A binder for this site on a DUF86 domain-containing protein from Aurantimonadaceae faced a mixed chemical problem. The largely helical surface set small and aliphatic side chains, which favor burial, among basic and acidic ones, which need water or a polar partner. All structures and outcomes described here are unverified computational predictions, not measurements.

Target sequence: MNKELREVLSALHEACARVARLSGRMSWESVRDDEVHELALAKAIELVGEMAYQLRGGFPDFVAAHPDIPFVEAATMRHRLVHSYDTLDPRRLWLTATTSVPKLRRQLEPILIDVGEPLS

Starting minibinder: PSEDIVDELFFQWAERLEDVRGRSLEEKVEALADFFRSFVEENGLSDTEELFAALRRDAREVKGAGNAELEELLDALERALRQ

Each variant was built on the working design, the best so far, and compared with it.

## Variant 1: positions 13 and 65

The binder received W to F at position 13 and A to S at position 65. W13 had rested against target V36, while A65 grazed target E35. The variant was predicted to be a far poorer binder, with no reliable placement on the target. The smaller ring may have covered V36 less well, but neither substitution was tested alone.

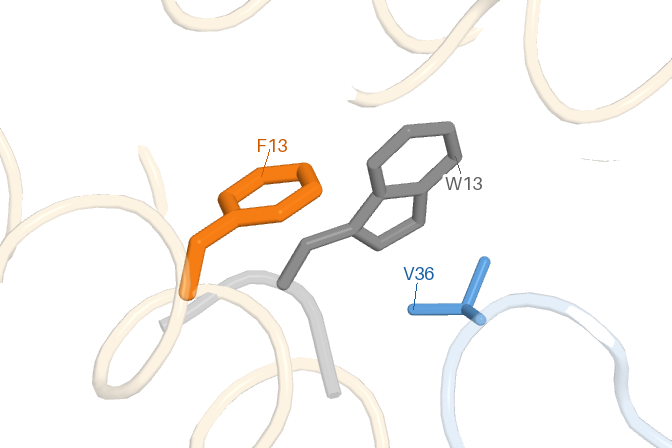
W to F at binder position 13 beside target V36, with the old side chain gray, the new one orange and target residues blue. Dashes in these pictures mark polar contacts in a single prediction; the text goes by what most predictions agree on, which may be fewer bonds.

## Variant 2: positions 58 and 61

Next came D to L at position 58 and E to D at position 61. D58 had formed a salt bridge with target K43, and E61 had brushed target L88. The computed verdict was detrimental. L58 hardly reached K43, and D61 only grazed target R78. Giving up a charge pair for so little packing may have been the cost.

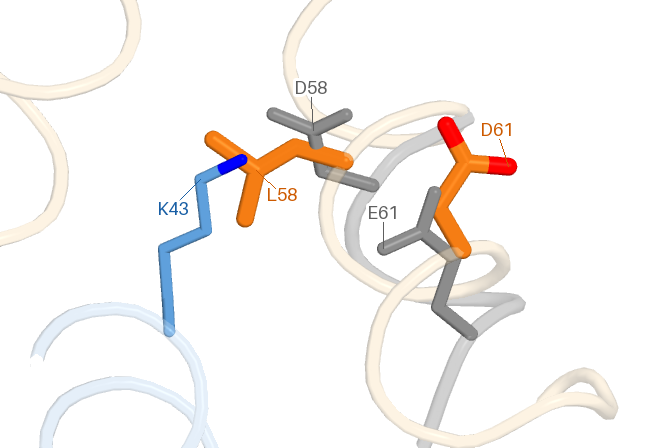
D to L at position 58 and E to D at position 61 with target K43, the old binder laid onto the new pose.

## Variant 3: positions 10 and 66

This variant combined F to W at position 10 with G to K at position 66. F10 had lain against target L39, A40 and K43, and G66 had made a backbone hydrogen bond to target E35. The pair helped predicted binding and entered the working design.

W10 extended the packing to target V36. K66 lay against E35, formed a salt bridge with target E38 and hydrogen-bonded to the backbone of target R32. A broader ring on nonpolar surface and a positive charge among acids could both have contributed.

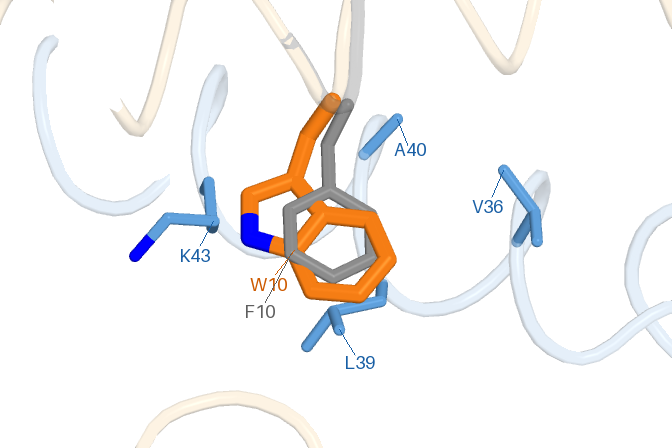
F to W at position 10 with target V36, L39, A40 and K43.

## Variant 4: position 15

E to K at position 15 replaced a residue that had made a backbone hydrogen bond to target R25. Recognition was predicted to deteriorate. K15 packed against R25 without that bond, and placing one positive charge beside another was probably unfavorable.

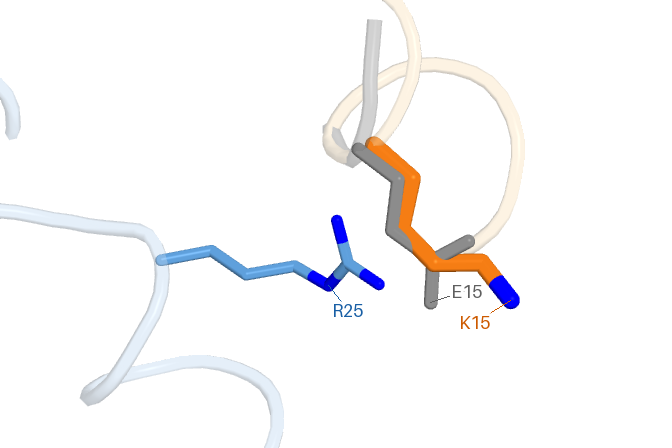
E to K at position 15 with target R25.

## Variant 5: positions 14 and 21

The substitutions were A to L at position 14 and R to D at position 21. The backbone of A14 had hydrogen-bonded to target H37, and binder R21 had skimmed target S30. The variant was expected to bind far more poorly and had no dependable pose. Leucine may have crowded a close approach, or aspartate may have been repelled by nearby target acids.

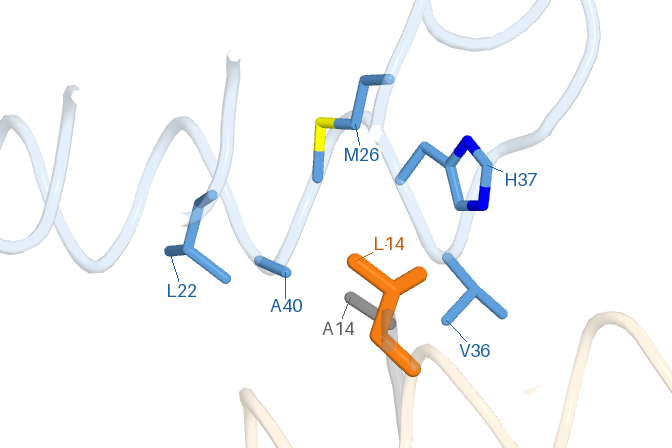
A to L at position 14 with target L22, M26, V36, H37 and A40.

## Variant 6: positions 11 and 66

F to L at position 11 accompanied K to N at position 66. F11 had nestled among target R18, L22, A40, K43 and A44, while K66 engaged target R32, E35 and E38. The modelled effect was severely detrimental, leaving no trustworthy complex. Leucine probably filled less of the hydrophobic patch, and asparagine lacked lysine's reach and charge; either could have mattered.

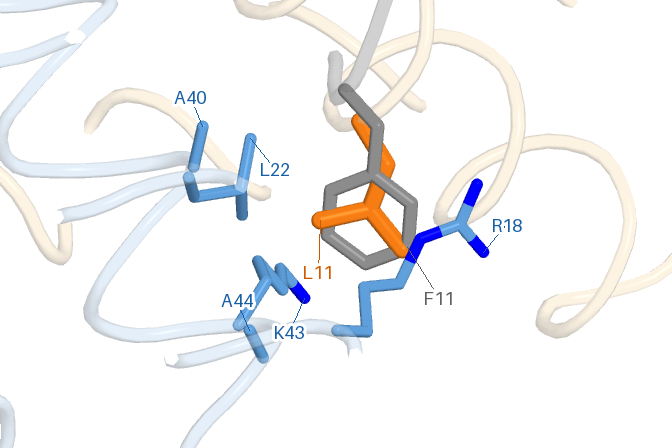
F to L at position 11 with target R18, L22, A40, K43 and A44.

## Variant 7: positions 10 and 63

W to F at position 10 was paired with K to F at position 63. W10 had covered target V36, L39, A40 and K43, and K63 had leaned on target T87. The pair hurt predicted binding badly, and placement became uncertain. Because the starting design had docked with F10, suspicion fell partly on the rigid new ring at 63.

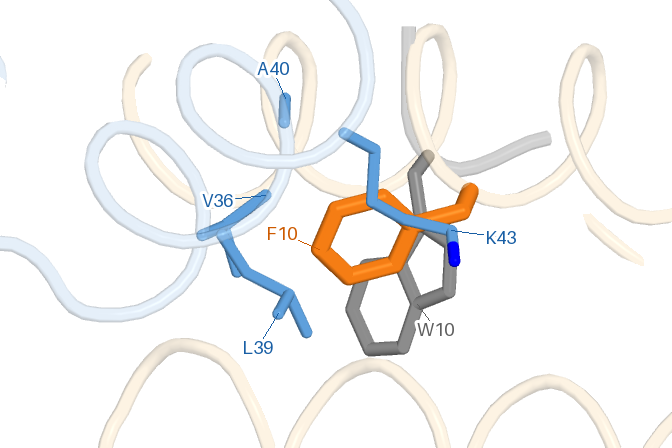
W to F at position 10 with target V36, L39, A40 and K43, the variant laid onto the earlier pose.

## Variant 8: positions 13 and 63

W to F at position 13 returned, now with K to Y at position 63. The old residues had contacted target V36 and T87, respectively. Recognition was predicted to deteriorate sharply, with no credible pose. Both variants carrying F13 had now fared badly, though each had another possible cause.

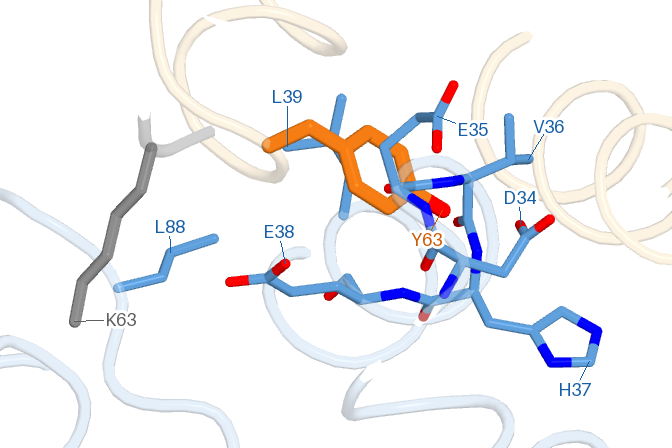
K to Y at position 63 with target residues D34 through L39 and L88, the variant laid onto the earlier pose.

## Variant 9: positions 1 and 63

Here P to Q at position 1 joined K to Y at position 63. P1 had made no lasting contact, whereas K63 had rested on target T87. This was likely a far poorer binder, again without a reliable pose. With position 1 outside the interface, tyrosine was the stronger suspect, suggesting that this loop position accommodated aromatic rings poorly.

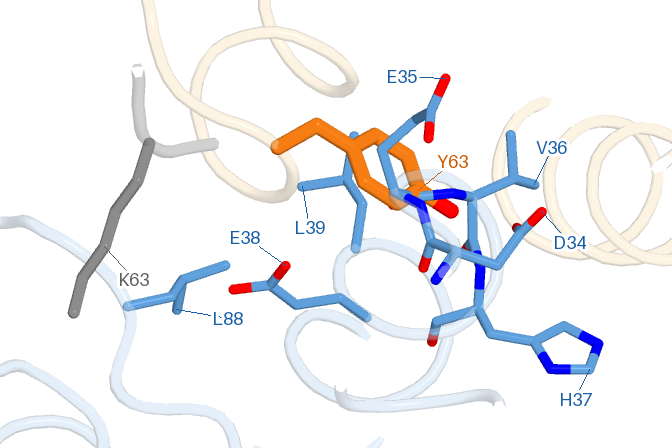
K to Y at position 63 shown with target D34 through L39 and L88, this variant overlaid on the earlier pose.

## Variant 10: positions 58 and 67

The binder received D to H at position 58 and N to T at position 67. D58 had paired with target K43, and N67 had no consistent contact. The computed verdict was beneficial, and both were carried forward.

H58 packed against K43 and target L39 and hydrogen-bonded to the L39 backbone, while T67 just touched target E35. Binder V62 gained packing on target A42 and L88 and a backbone hydrogen bond with L88, although W10 lost some contacts. The salt bridge at 58 thus seemed dispensable. Histidine, unlike leucine, may have compensated with packing plus polarity, but its share was not isolated.

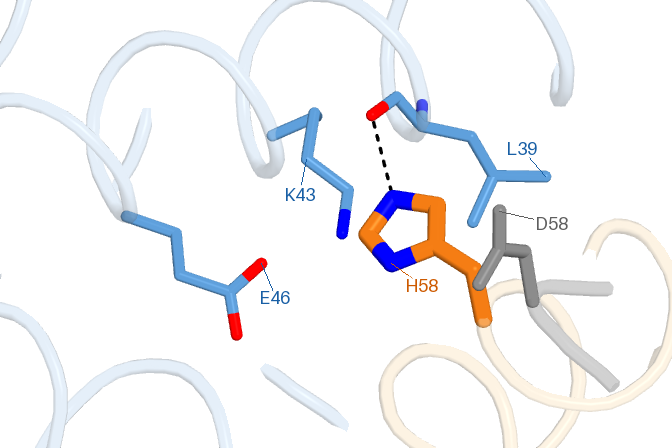
D to H at position 58 with target L39, K43 and E46.

## Variant 11: position 66

K to G at position 66 removed a side chain that by then only grazed target E35. It hurt predicted binding greatly. G66 made no stable contact, and binder V62 lost its backbone bond to target L88. Lysine's own slight contact did not explain so large an effect; its charge near target acids, or its support of the binder's helix, may have mattered.

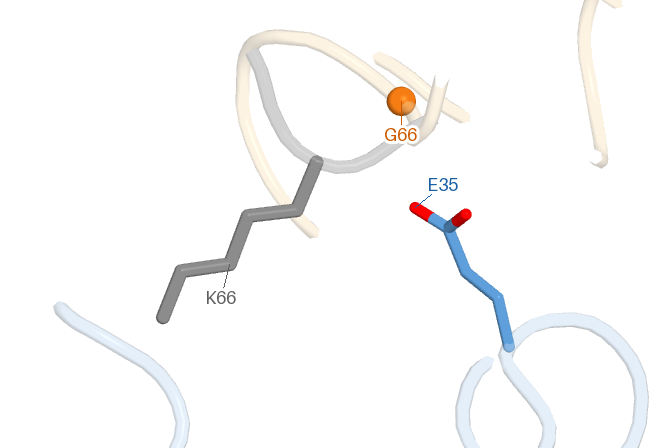
K to G at position 66 with target E35, the old binder laid onto the new pose.

## Variant 12: positions 62 and 66

V to L at position 62 came with K to S at position 66. V62 had fitted against target L39, A42 and L88, with a backbone bond to L88, and K66 had brushed target E35. Recognition was expected to deteriorate greatly. L62 lay against L39 and target K43 without the L88 bond, and S66 found no steady partner. Leucine may have fitted poorly, but losing lysine could alone have accounted for the drop.

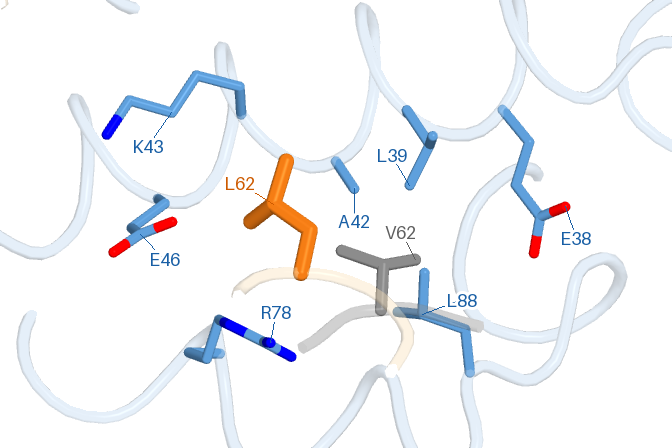
V to L at position 62 with target E38, L39, A42, K43, E46, R78 and L88.

## Variant 13: position 17

L to N at position 17 changed a residue that had packed against target D34, V36 and H37. The variant was predicted to be a better binder and became the working design. N17 hydrogen-bonded to D34 and H37 while still touching V36, and binder R21 settled against target S30 and D34. An amide of about leucine's size probably satisfied polar groups that leucine had merely covered.

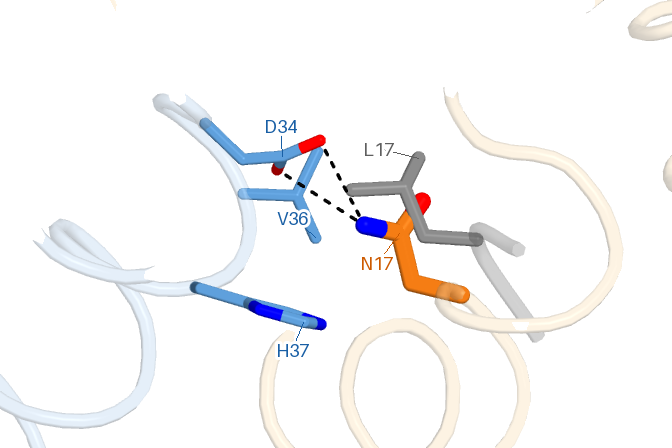
L to N at position 17 with target D34, V36 and H37.

## Variant 14: position 61

E to S at position 61 removed a glutamate that now formed a salt bridge with target K43. The change was computed to be roughly inconsequential, and E61 was kept. S61 hydrogen-bonded to target R78 through both side chain and backbone, so one polar interaction apparently offset another.

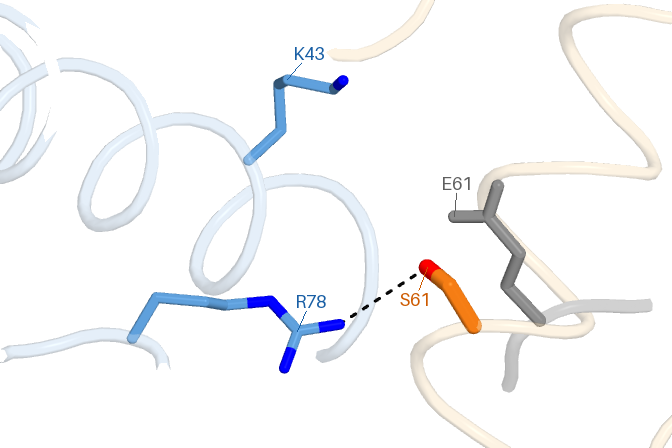
E to S at position 61 with target K43 and R78.

## Variant 15: positions 11 and 58

F to E at position 11 was combined with H to Q at position 58. F11 had contacted target R18, L22, K43, A44 and L47, and H58 had rested on K43. The pair hurt predicted binding severely. Q58 kept its K43 contact, whereas E11 retained packing only on L22 and formed a salt bridge with target R21. The new charge pair was probably poor compensation for the lost aromatic burial.

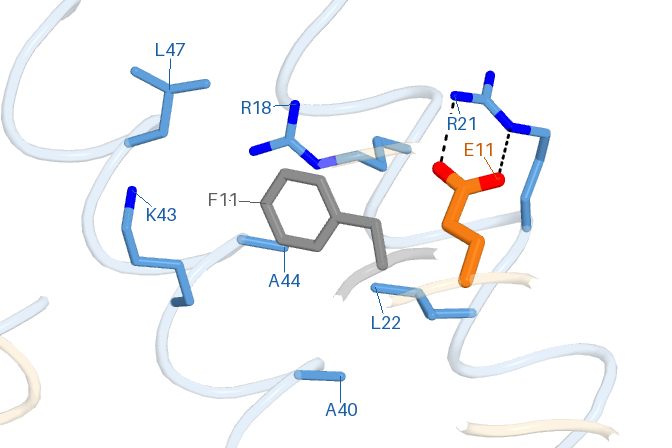
F to E at position 11 with target R18, R21, L22, A40, K43, A44 and L47.

## Variant 16: positions 66 and 67

The substitutions were K to G at position 66 and T to N at position 67. K66 had hydrogen-bonded to the backbone of target D33 and packed on target E35, to which T67 made a backbone hydrogen bond. Recognition was predicted to deteriorate greatly. Neither new residue held a contact, the pose shifted, and binder N17 lost its hydrogen bonds. This fitted the earlier indication that K66 helped position the binder.

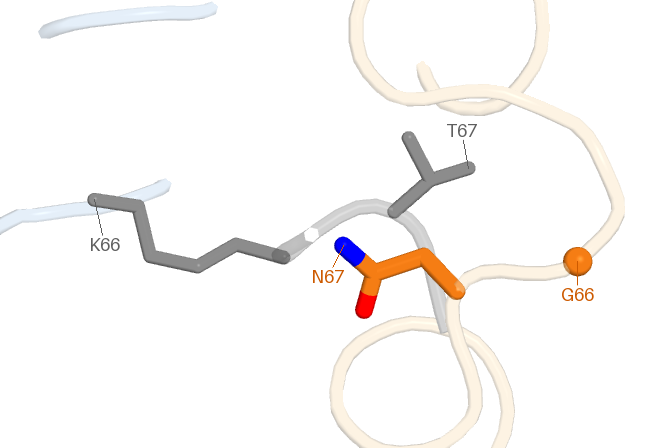
K to G at position 66 and T to N at position 67, the old binder laid onto the new pose with no target residue close enough to draw.

## What the predictions favored

The best design was variant 13, carrying W10, N17, H58, K66 and T67. It was predicted to bind far better than the starting design, with a confidently modelled interface.

Final minibinder: PSEDIVDELWFQWAERNEDVRGRSLEEKVEALADFFRSFVEENGLSDTEELFAALRRHAREVKGAKTAELEELLDALERALRQ

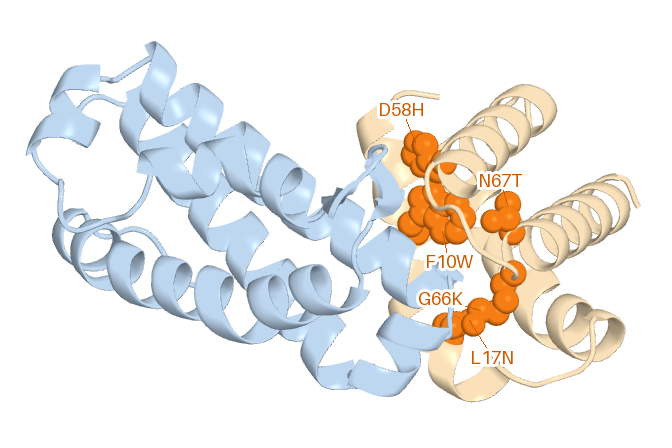
The final complex, with the target pale blue, the binder pale orange and side chains that differ from the start as orange spheres.

The predictions favored large aromatics on the binder's first helix: F11 against target L22, A44 and L47, W10 over L39 and A40, and W13 on V36. Support for each came from contacts and paired substitutions. Single substitutions gave firmer support to a small amide at 17 beside target D34 and H37, lysine at 66 near target E35, and glutamate over lysine at 15 beside target R25. The favored design also placed H58 on target K43, a compact V62 against L39 and L88, and T67 by E35, while position 61 accepted either glutamate or serine.

The predictions argued against shortening K66 or adding positive charge beside target R25. More tentatively, they disfavored aromatic rings at 63, smaller side chains at 11 or 13, extra bulk at 14 or 62, and leucine at 58.